# Side-chain chemistry of a nanobody against Partition protein C

The site on bacterial Partition protein C poses a mixed chemical problem. Nonpolar helical side chains lie close to a glutamate and an arginine, so a binder must cover a greasy surface while accommodating charges of both signs. Every structure and binding effect described here is computed rather than measured.

Target sequence: MAMTEKRATVTVPIVRELASAGAIESVVVRMDEAGQGLIAVIRTAAGERIFSAARTGVRYFQSVDGAISALQVCGLSKFEVDANGWVPRTKRGKQTELDI

Starting nanobody: QVQLVESGGGLVQAGGSLRLSCAASGFNSDNNVMHWYRQAPGKEREWVAAILSIDDSTHYADSVKGRFTISRDNAKNTVYLQMNSLKPEDTAVYYCNVLLIDDGGGTDRYWGQGTQVTVSS

In silico complex, binder last:
């Protein structure tokens, strides 16, 4: 059974449709409170929804680049990153910026 | 075969109201997005409103927010656009559009033929 989430979610086809219509007011990439990784929070006039995979629930990203890539597939190119609680790759054991 | 048929267009005085209908047939998807778009003479088609089948949430272009209301009647497979406080700049052909979403995330899009709305000053 898929994990039960109390928070409203939204999937790629819907995000893409809303983005193309100009209905998305803001997008914030931030660390999820549970600490599983970064999530993308999509805000519209109907409220906030968390970016998710179709059948597996909330999509967690292990890098900002990964989140950017997924959001770009939806046609989104401008969003905010709240870095609170996130340790960038450059501070995790001297990892390089190969992800450019 | 998917068909979308708009109706309810016409001529109306500024400040008036119209209700458009879009009768849909040929699909029974529980996962779709129904839209209204419009196109004024000499302008690009613009999005007006959407309603999501999954939770009935509604979304509007800034230019119509507060004046237009999208709704649906699932028993009749029909989507409506209630247009209030109409302005001359609302004059356009209004199109119904559906995006059908399958279980694998694949999509198909269909358009209606449009209905003319003319708002006189």
């Amino acid at each position: 059974m898929a994990m039960t989430e109390k928070r409203a979610t939204v999937t790629v086809p819907i995000v893409r449709e809303l983005a193309s219509a100009g209905a998305i007011e803001s997008v914030v990439v931030r660390m999820d409170e549970a600490g599983q990784g970064l999530i993308a929070v999509i805000r519209t006039a109907a409220g906030e929804r968390i970016f998710s995979a179709a059948r597996t629930g909330v999509r967690y990203f292990q890098s900002v680049d990964g989140a950017i890539s997924a959001l770009q597939v939806c046609g989104l190119s401008k969003f905010e990153v709240d870095a609170n609680g996130w340790v960038p790759r450059t501070k995790r054991g001297k990892q390089t910026e190969l992800d450019i | 075969q998917v068909q979308l048929v708009e109706s309810g267009g016409g001529l109306v005085q500024a400040g008036g109201s119209l209700r458009l209908s879009c009768a849909a047939s040929g699909f029974n998807s529980d996962n779709n997005v129904m839209h209204w778009y419009r196109q004024a003479p000499g302008k690009e088609r613009e999005w007006v409103a959407a309603i999501l089948s999954i939770d009935d949430s509604t979304h509007y272009a800034d230019s119509v927010k507060g004046r237009f209301t999208i709704s649906r009647d699932n028993a009749k497979n029909t989507v409506y656009l209630q247009m209030n406080s109409l302005k001359p700049e609302d004059t356009a052909v209004y199109y119904c559009n559906v995006l059908l979403i399958d279980d694998g995330g694949g999509t198909d899009r269909y358009w209606g033929q449009g209905t003319q709305v003319t708002v006189s000053s």

Numbering is sequential along each chain and follows no antibody scheme. Initially, the binder's Val33, His35, Leu99 and Arg109 surround target Glu17, and its Asp55 pairs with target Arg49. Each step edits the template, meaning the best design so far.

## Thr107→His

Thr107→His is predicted to destabilize the complex severely. The threonine, in the binder's CDR3 loop, only grazes target Pro13, and the variant cannot be placed reliably. The larger ring may be hard to accommodate, but so faint a contact explains little. The template is unchanged.

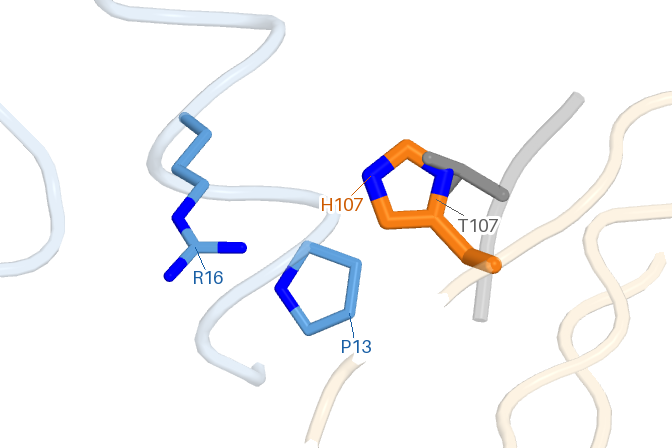
Thr107→His near target Pro13 and Arg16, with the old side chain gray, the new one orange and target residues blue. Throughout, dashed lines are the polar contacts of just the one model drawn; the text goes by what most predictions agree on, which may be fewer bonds.

## Leu52→Tyr and Thr107→Glu

Introducing Leu52→Tyr and Thr107→Glu brings a steep decline in predicted binding. Leu52 in CDR2 lightly touches target Ile14 and Leu18, while binder Thr107 borders target Pro13. Added bulk or charge may suit these nonpolar surroundings poorly, although no dependable complex emerges to show it. Neither edit is kept.

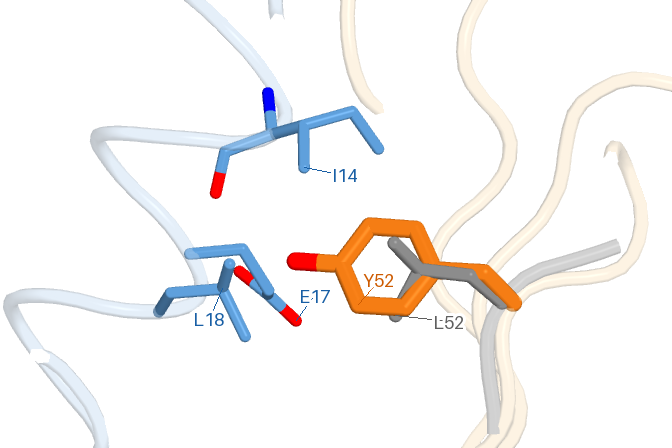
Leu52→Tyr laid onto the template's pose, with target Ile14, Glu17 and Leu18.

## His59→Asn and Leu99→Tyr

In this binder, His59→Asn and Leu99→Tyr greatly impair modelled binding. His59 rests against target Leu18, Ala23 and Thr44, and Leu99 against target Glu17. Asparagine may cover too little and tyrosine may crowd the glutamate. The variant's position is uncertain, and it is discarded.

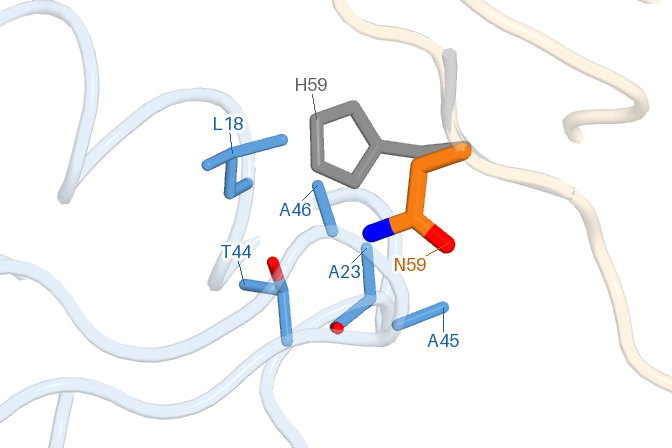
His59→Asn superimposed on the template's pose, with target Leu18, Ala23, Thr44, Ala45 and Ala46.

## Leu52→Ile, Asp55→Asn and Asn97→Gln

Together, Leu52→Ile, Asp55→Asn and Asn97→Gln strongly destabilize the computed complex, and the template stands. Binder Leu52 and Asn97 make only marginal contacts, whereas Asp55 forms a salt bridge with target Arg49. Losing that charge is a plausible cause, but the edits are not separated and yield no trustworthy geometry.

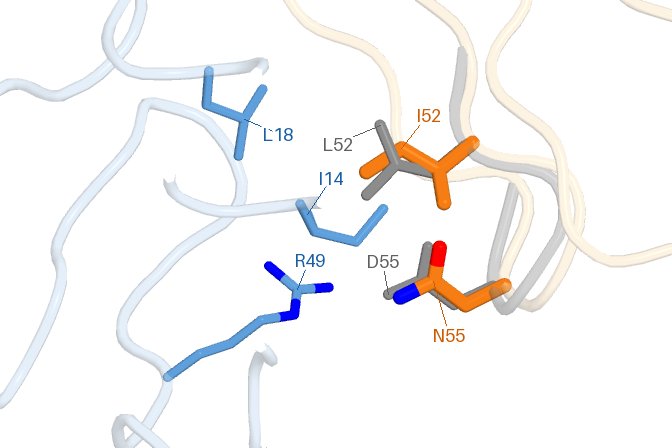
Leu52→Ile and Asp55→Asn laid onto the template's pose, with target Ile14, Leu18 and Arg49.

## Asn28→Leu, Val33→Ile and Ile54→Glu

Introducing Asn28→Leu, Val33→Ile and Ile54→Glu gives an improvement in predicted binding. In CDR1, Ile33 keeps valine's contact with target Glu17 and also reaches target Ile14, which binder Ile101 relinquishes. Glu54 brushes target Thr9 and Ile14, where isoleucine had no persistent contact, and binder position 28 has none before or after. The extra carbon at 33 may improve the fit, though its share is unknown. All three edits enter the template.

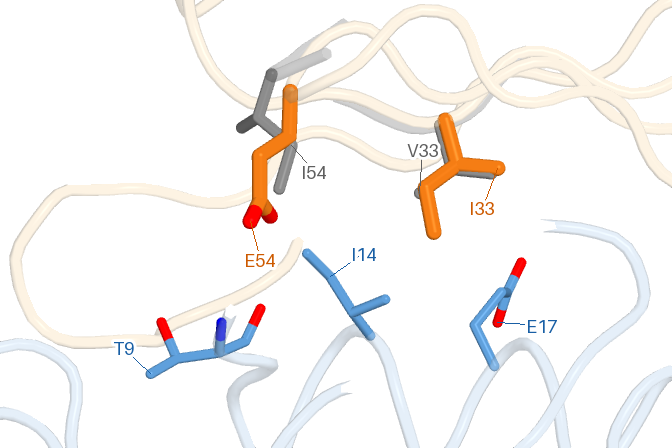
Val33→Ile and Ile54→Glu with target Thr9, Ile14 and Glu17.

## Gly105→Gln

When introduced into the new template, Gly105→Gln impairs predicted binding and is dropped. Both residues merely skim target Pro13, so the contacts do not explain the loss.

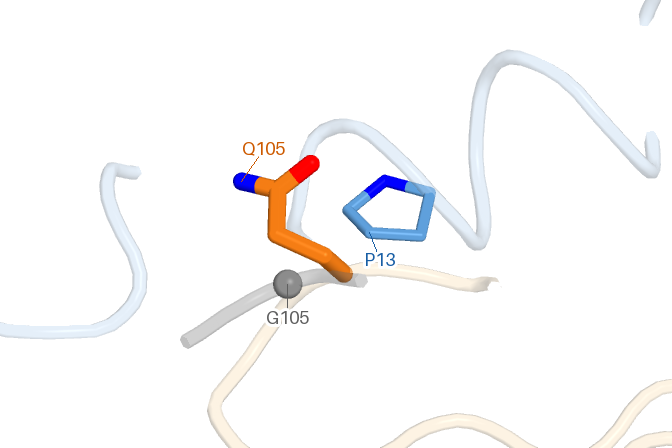
Gly105→Gln beside target Pro13.

## Leu99→Ala and Gly104→Leu

Leu99→Ala with Gly104→Leu destabilizes the modelled complex. Ala99 still lies against target Glu17, but binder His35 loses its packing there, suggesting that the smaller side chain loosens the enclosure around the glutamate. Binder position 104 has no lasting target contact in either form, though it could affect loop shape. The pair is set aside.

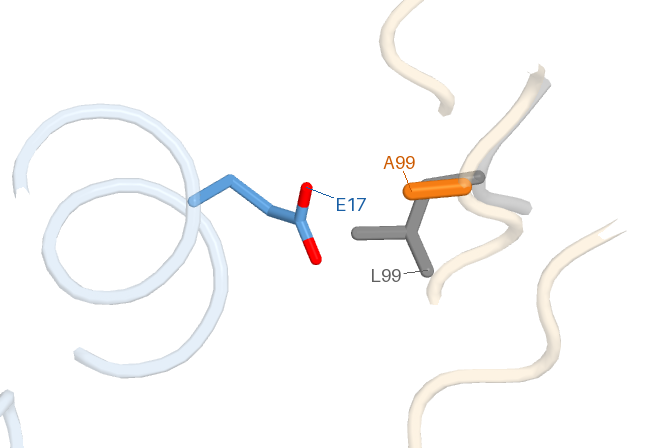
Leu99→Ala beside target Glu17.

## Glu54→Met, Ser57→Gly and Ile101→Ala

Introducing Glu54→Met, Ser57→Gly and Ile101→Ala produces a large decline in computed binding. Ile101 covers target Pro13, while binder Glu54 and Ser57 touch the target only lightly. Alanine may leave the proline exposed, and glycine may loosen CDR2. No reliable placement is available to check either idea, and the template is retained.

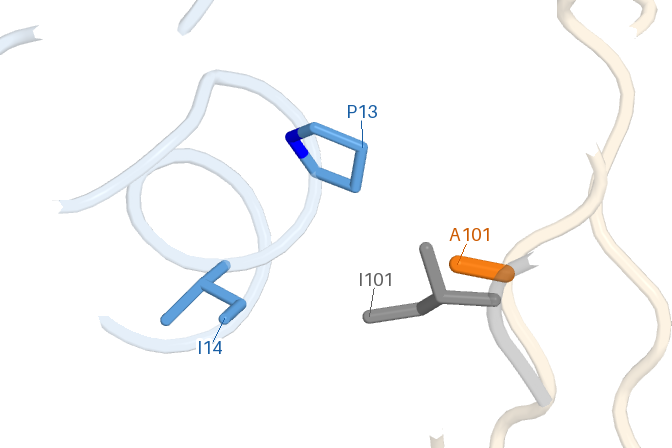
Ile101→Ala laid onto the template's pose, with target Pro13 and Ile14.

## Leu99→Ile, Asp103→Gly and Arg109→Asp

In this binder, Leu99→Ile, Asp103→Gly and Arg109→Asp severely impair predicted binding. In the template, Leu99 presses on target Glu17, Arg109 forms a salt bridge with it, and Asp103 grazes target Ala54. Reversing the arginine's charge probably turns attraction into repulsion, although the other edits may contribute. The variant lacks a credible pose and is rejected.

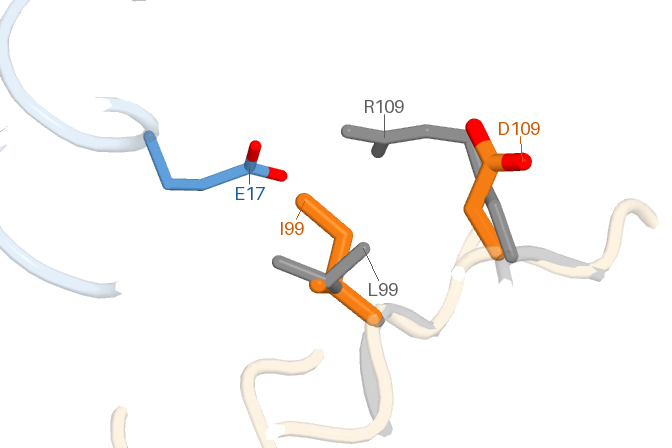
Leu99→Ile and Arg109→Asp superimposed on the template's pose, with target Glu17.

## Asp55→Ala

Asp55→Ala greatly destabilizes the predicted complex, leaving no well-defined binding mode. Alanine removes the carboxylate that pairs with target Arg49. This single edit shows that the aspartate matters in the model and, alongside the earlier asparagine variant, suggests that its charge is the reason. Asp55 stays.

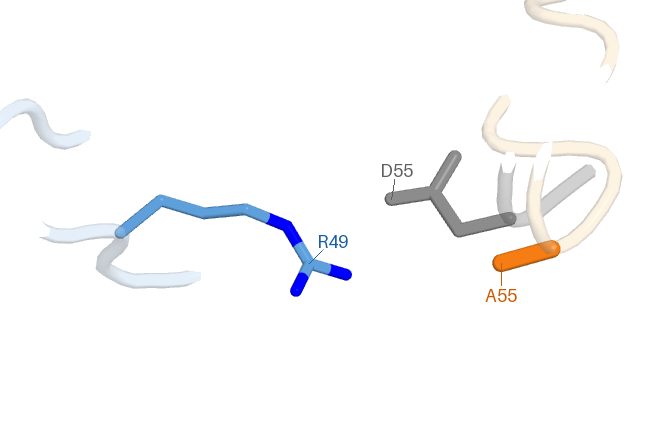
Asp55→Ala laid onto the template's pose, with target Arg49.

## Asn31→Leu, Glu54→Ser and Leu99→Ile

Introducing Asn31→Leu, Glu54→Ser and Leu99→Ile brings a sharp decline in expected binding. The binder's Asn31 and Glu54 both skim target Ile14, while Leu99 sits against target Glu17. Isoleucine branches nearer the backbone and may fit less well there, but the variant cannot be positioned with confidence and the cause is unresolved. None of the edits is kept.

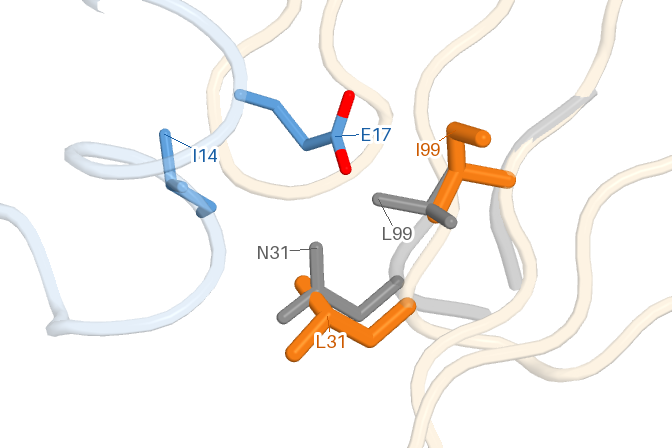
Leu99→Ile and Asn31→Leu with target Ile14 and Glu17.

## His35→Asn and Gly105→Asp

When introduced together, His35→Asn and Gly105→Asp improve predicted binding. Asn35 preserves the hydrogen bond to target Glu17 without histidine's packing. Asp105 settles against target Pro13 and Ala54, where glycine only brushed the proline. Binder Ile101 also regains target Ile14, and binder Thr107 closes onto Pro13. CDR3 thus appears better seated, although neither edit can take sole credit. Both are carried forward.

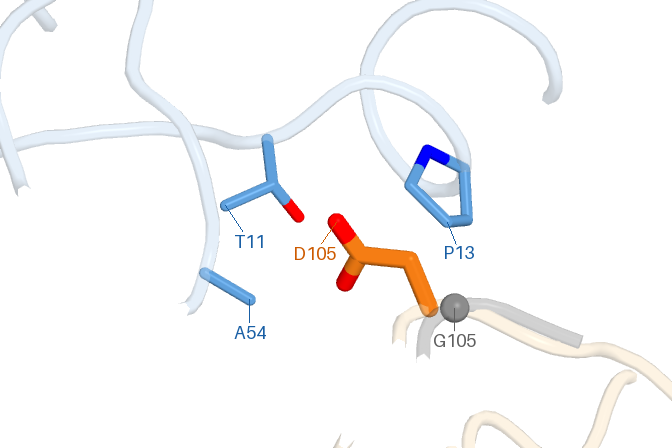
Gly105→Asp with target Thr11, Pro13 and Ala54.

## Ser57→Trp

Ser57→Trp stabilizes the modelled complex. Serine scarcely reaches target Ala46, whereas tryptophan lies against target Leu18, Thr44, Ala46 and Arg49 and hydrogen-bonds to the Ala46 backbone. An indole offers both a broad nonpolar face and a hydrogen-bond donor, which probably suits this mixed patch. The gain belongs to this edit alone, and it joins the template.

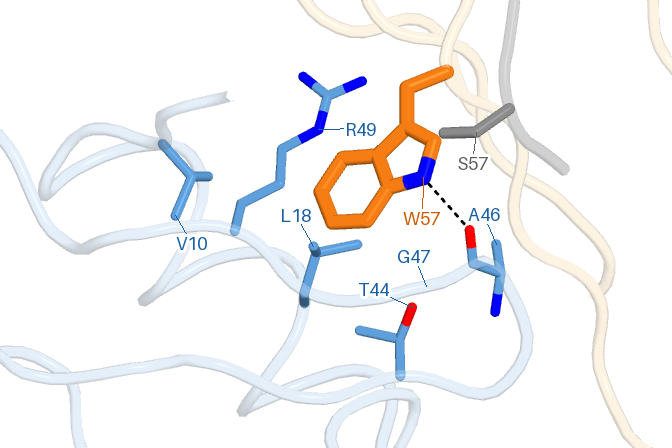
Ser57→Trp with target Val10, Leu18, Thr44, Ala46, Gly47 and Arg49.

## Asn35→His, Asp102→Ser and Asp105→Gly

Introducing Asn35→His, Asp102→Ser and Asp105→Gly gives no appreciable shift in predicted binding. His35 maintains the hydrogen bond to target Glu17, and binder position 102 has no steady contact either way. Gly105 only grazes target Pro13, and binder Thr107 loses its packing there. Those contacts may be dispensable once Trp57 is present, or the edits may offset one another. The template is unchanged.

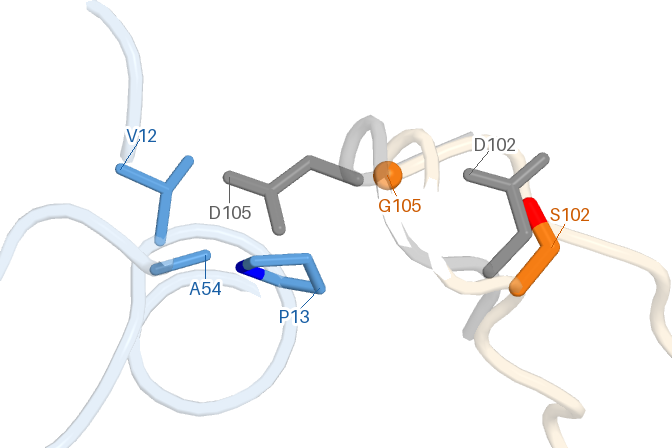
Asp105→Gly and Asp102→Ser with target Val12, Pro13 and Ala54.

## His59→Ala and Leu99→Tyr

In this binder, His59→Ala and Leu99→Tyr drastically impair computed binding and are dropped. Alanine removes the ring that meets target Leu18 and Thr44, while tyrosine adds bulk where leucine meets target Glu17. As with the earlier pair at these positions, no convincing complex results and the two effects cannot be separated.

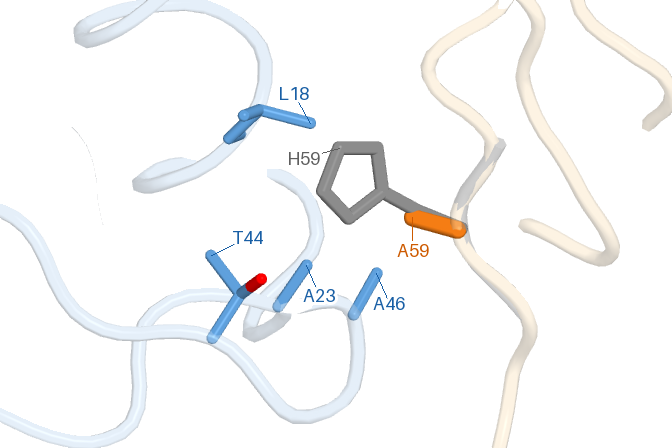
His59→Ala laid onto the template's pose, with target Leu18, Ala23, Thr44 and Ala46.

## Ile33→Leu, Leu99→Val and Arg109→Glu

Ile33→Leu, Leu99→Val and Arg109→Glu are predicted to destabilize the complex severely. All three original residues contact target Glu17, so the variant reshapes the packing there while replacing the salt-bridge partner with a like charge. Repulsion is again plausible, though no secure pose confirms it. The template stands.

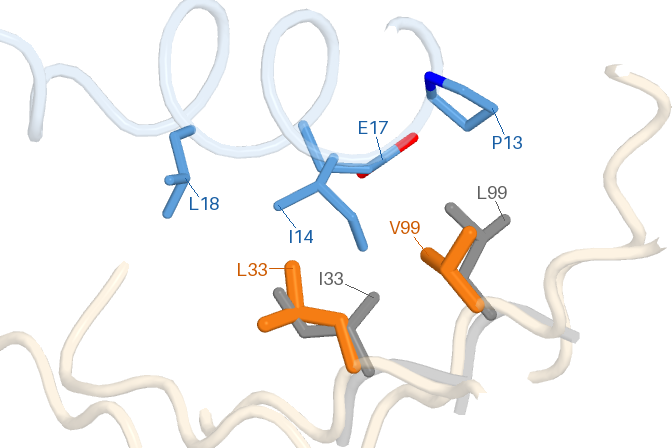
Ile33→Leu and Leu99→Val superimposed on the template's pose, with target Pro13, Ile14, Glu17 and Leu18.

## The resulting design and what the target favors

The best design carries Asn28→Leu, Val33→Ile, His35→Asn, Ile54→Glu, Ser57→Trp and Gly105→Asp. Its predicted binding is far better than that of the starting nanobody, and its interface is modelled with moderate confidence.

Final sequence: QVQLVESGGGLVQAGGSLRLSCAASGFLSDNNIMNWYRQAPGKEREWVAAILSEDDWTHYADSVKGRFTISRDNAKNTVYLQMNSLKPEDTAVYYCNVLLIDDGDGTDRYWGQGTQVTVSS

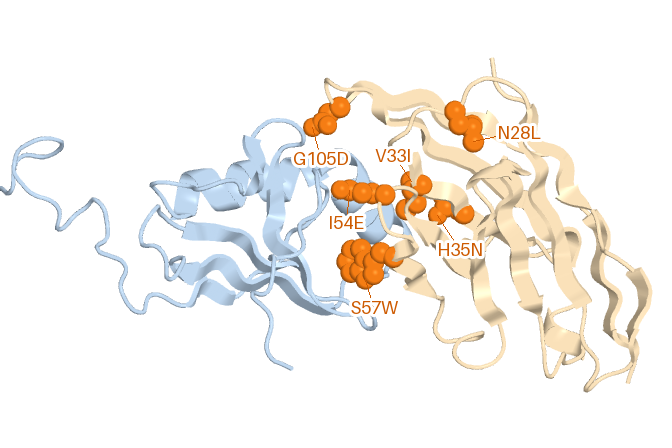
The whole final complex, with the target pale blue, the binder pale orange and side chains that differ from the start as orange spheres.

The predictions favor a binder that answers both target charges and packs around them. At target Glu17, this means aliphatic side chains at binder positions 33 and 99, a hydrogen-bond donor such as asparagine or histidine at 35, and a positive arginine at 109. At target Arg49, it means a carboxylate at binder position 55 and a large aromatic tryptophan at 57, both supported by single edits.

The remaining favored contacts are mostly packing. Binder Trp47 covers target Ala21 and Ala23, binder His59 covers target Leu18 and Thr44, and binder Leu52 and Ile101 meet target Ile14. The binder's Ile101, Asp105 and Thr107 gather around target Pro13, although Asp105 appears replaceable by glycine.

The predictions disfavor removing the charge at binder position 55, or placing histidine at 107 or glutamine at 105. They also weigh against an acidic residue at 109, smaller side chains at 59 or 101, and every tested replacement of Leu52 or Leu99, though these cautions rest on combined edits and are less certain.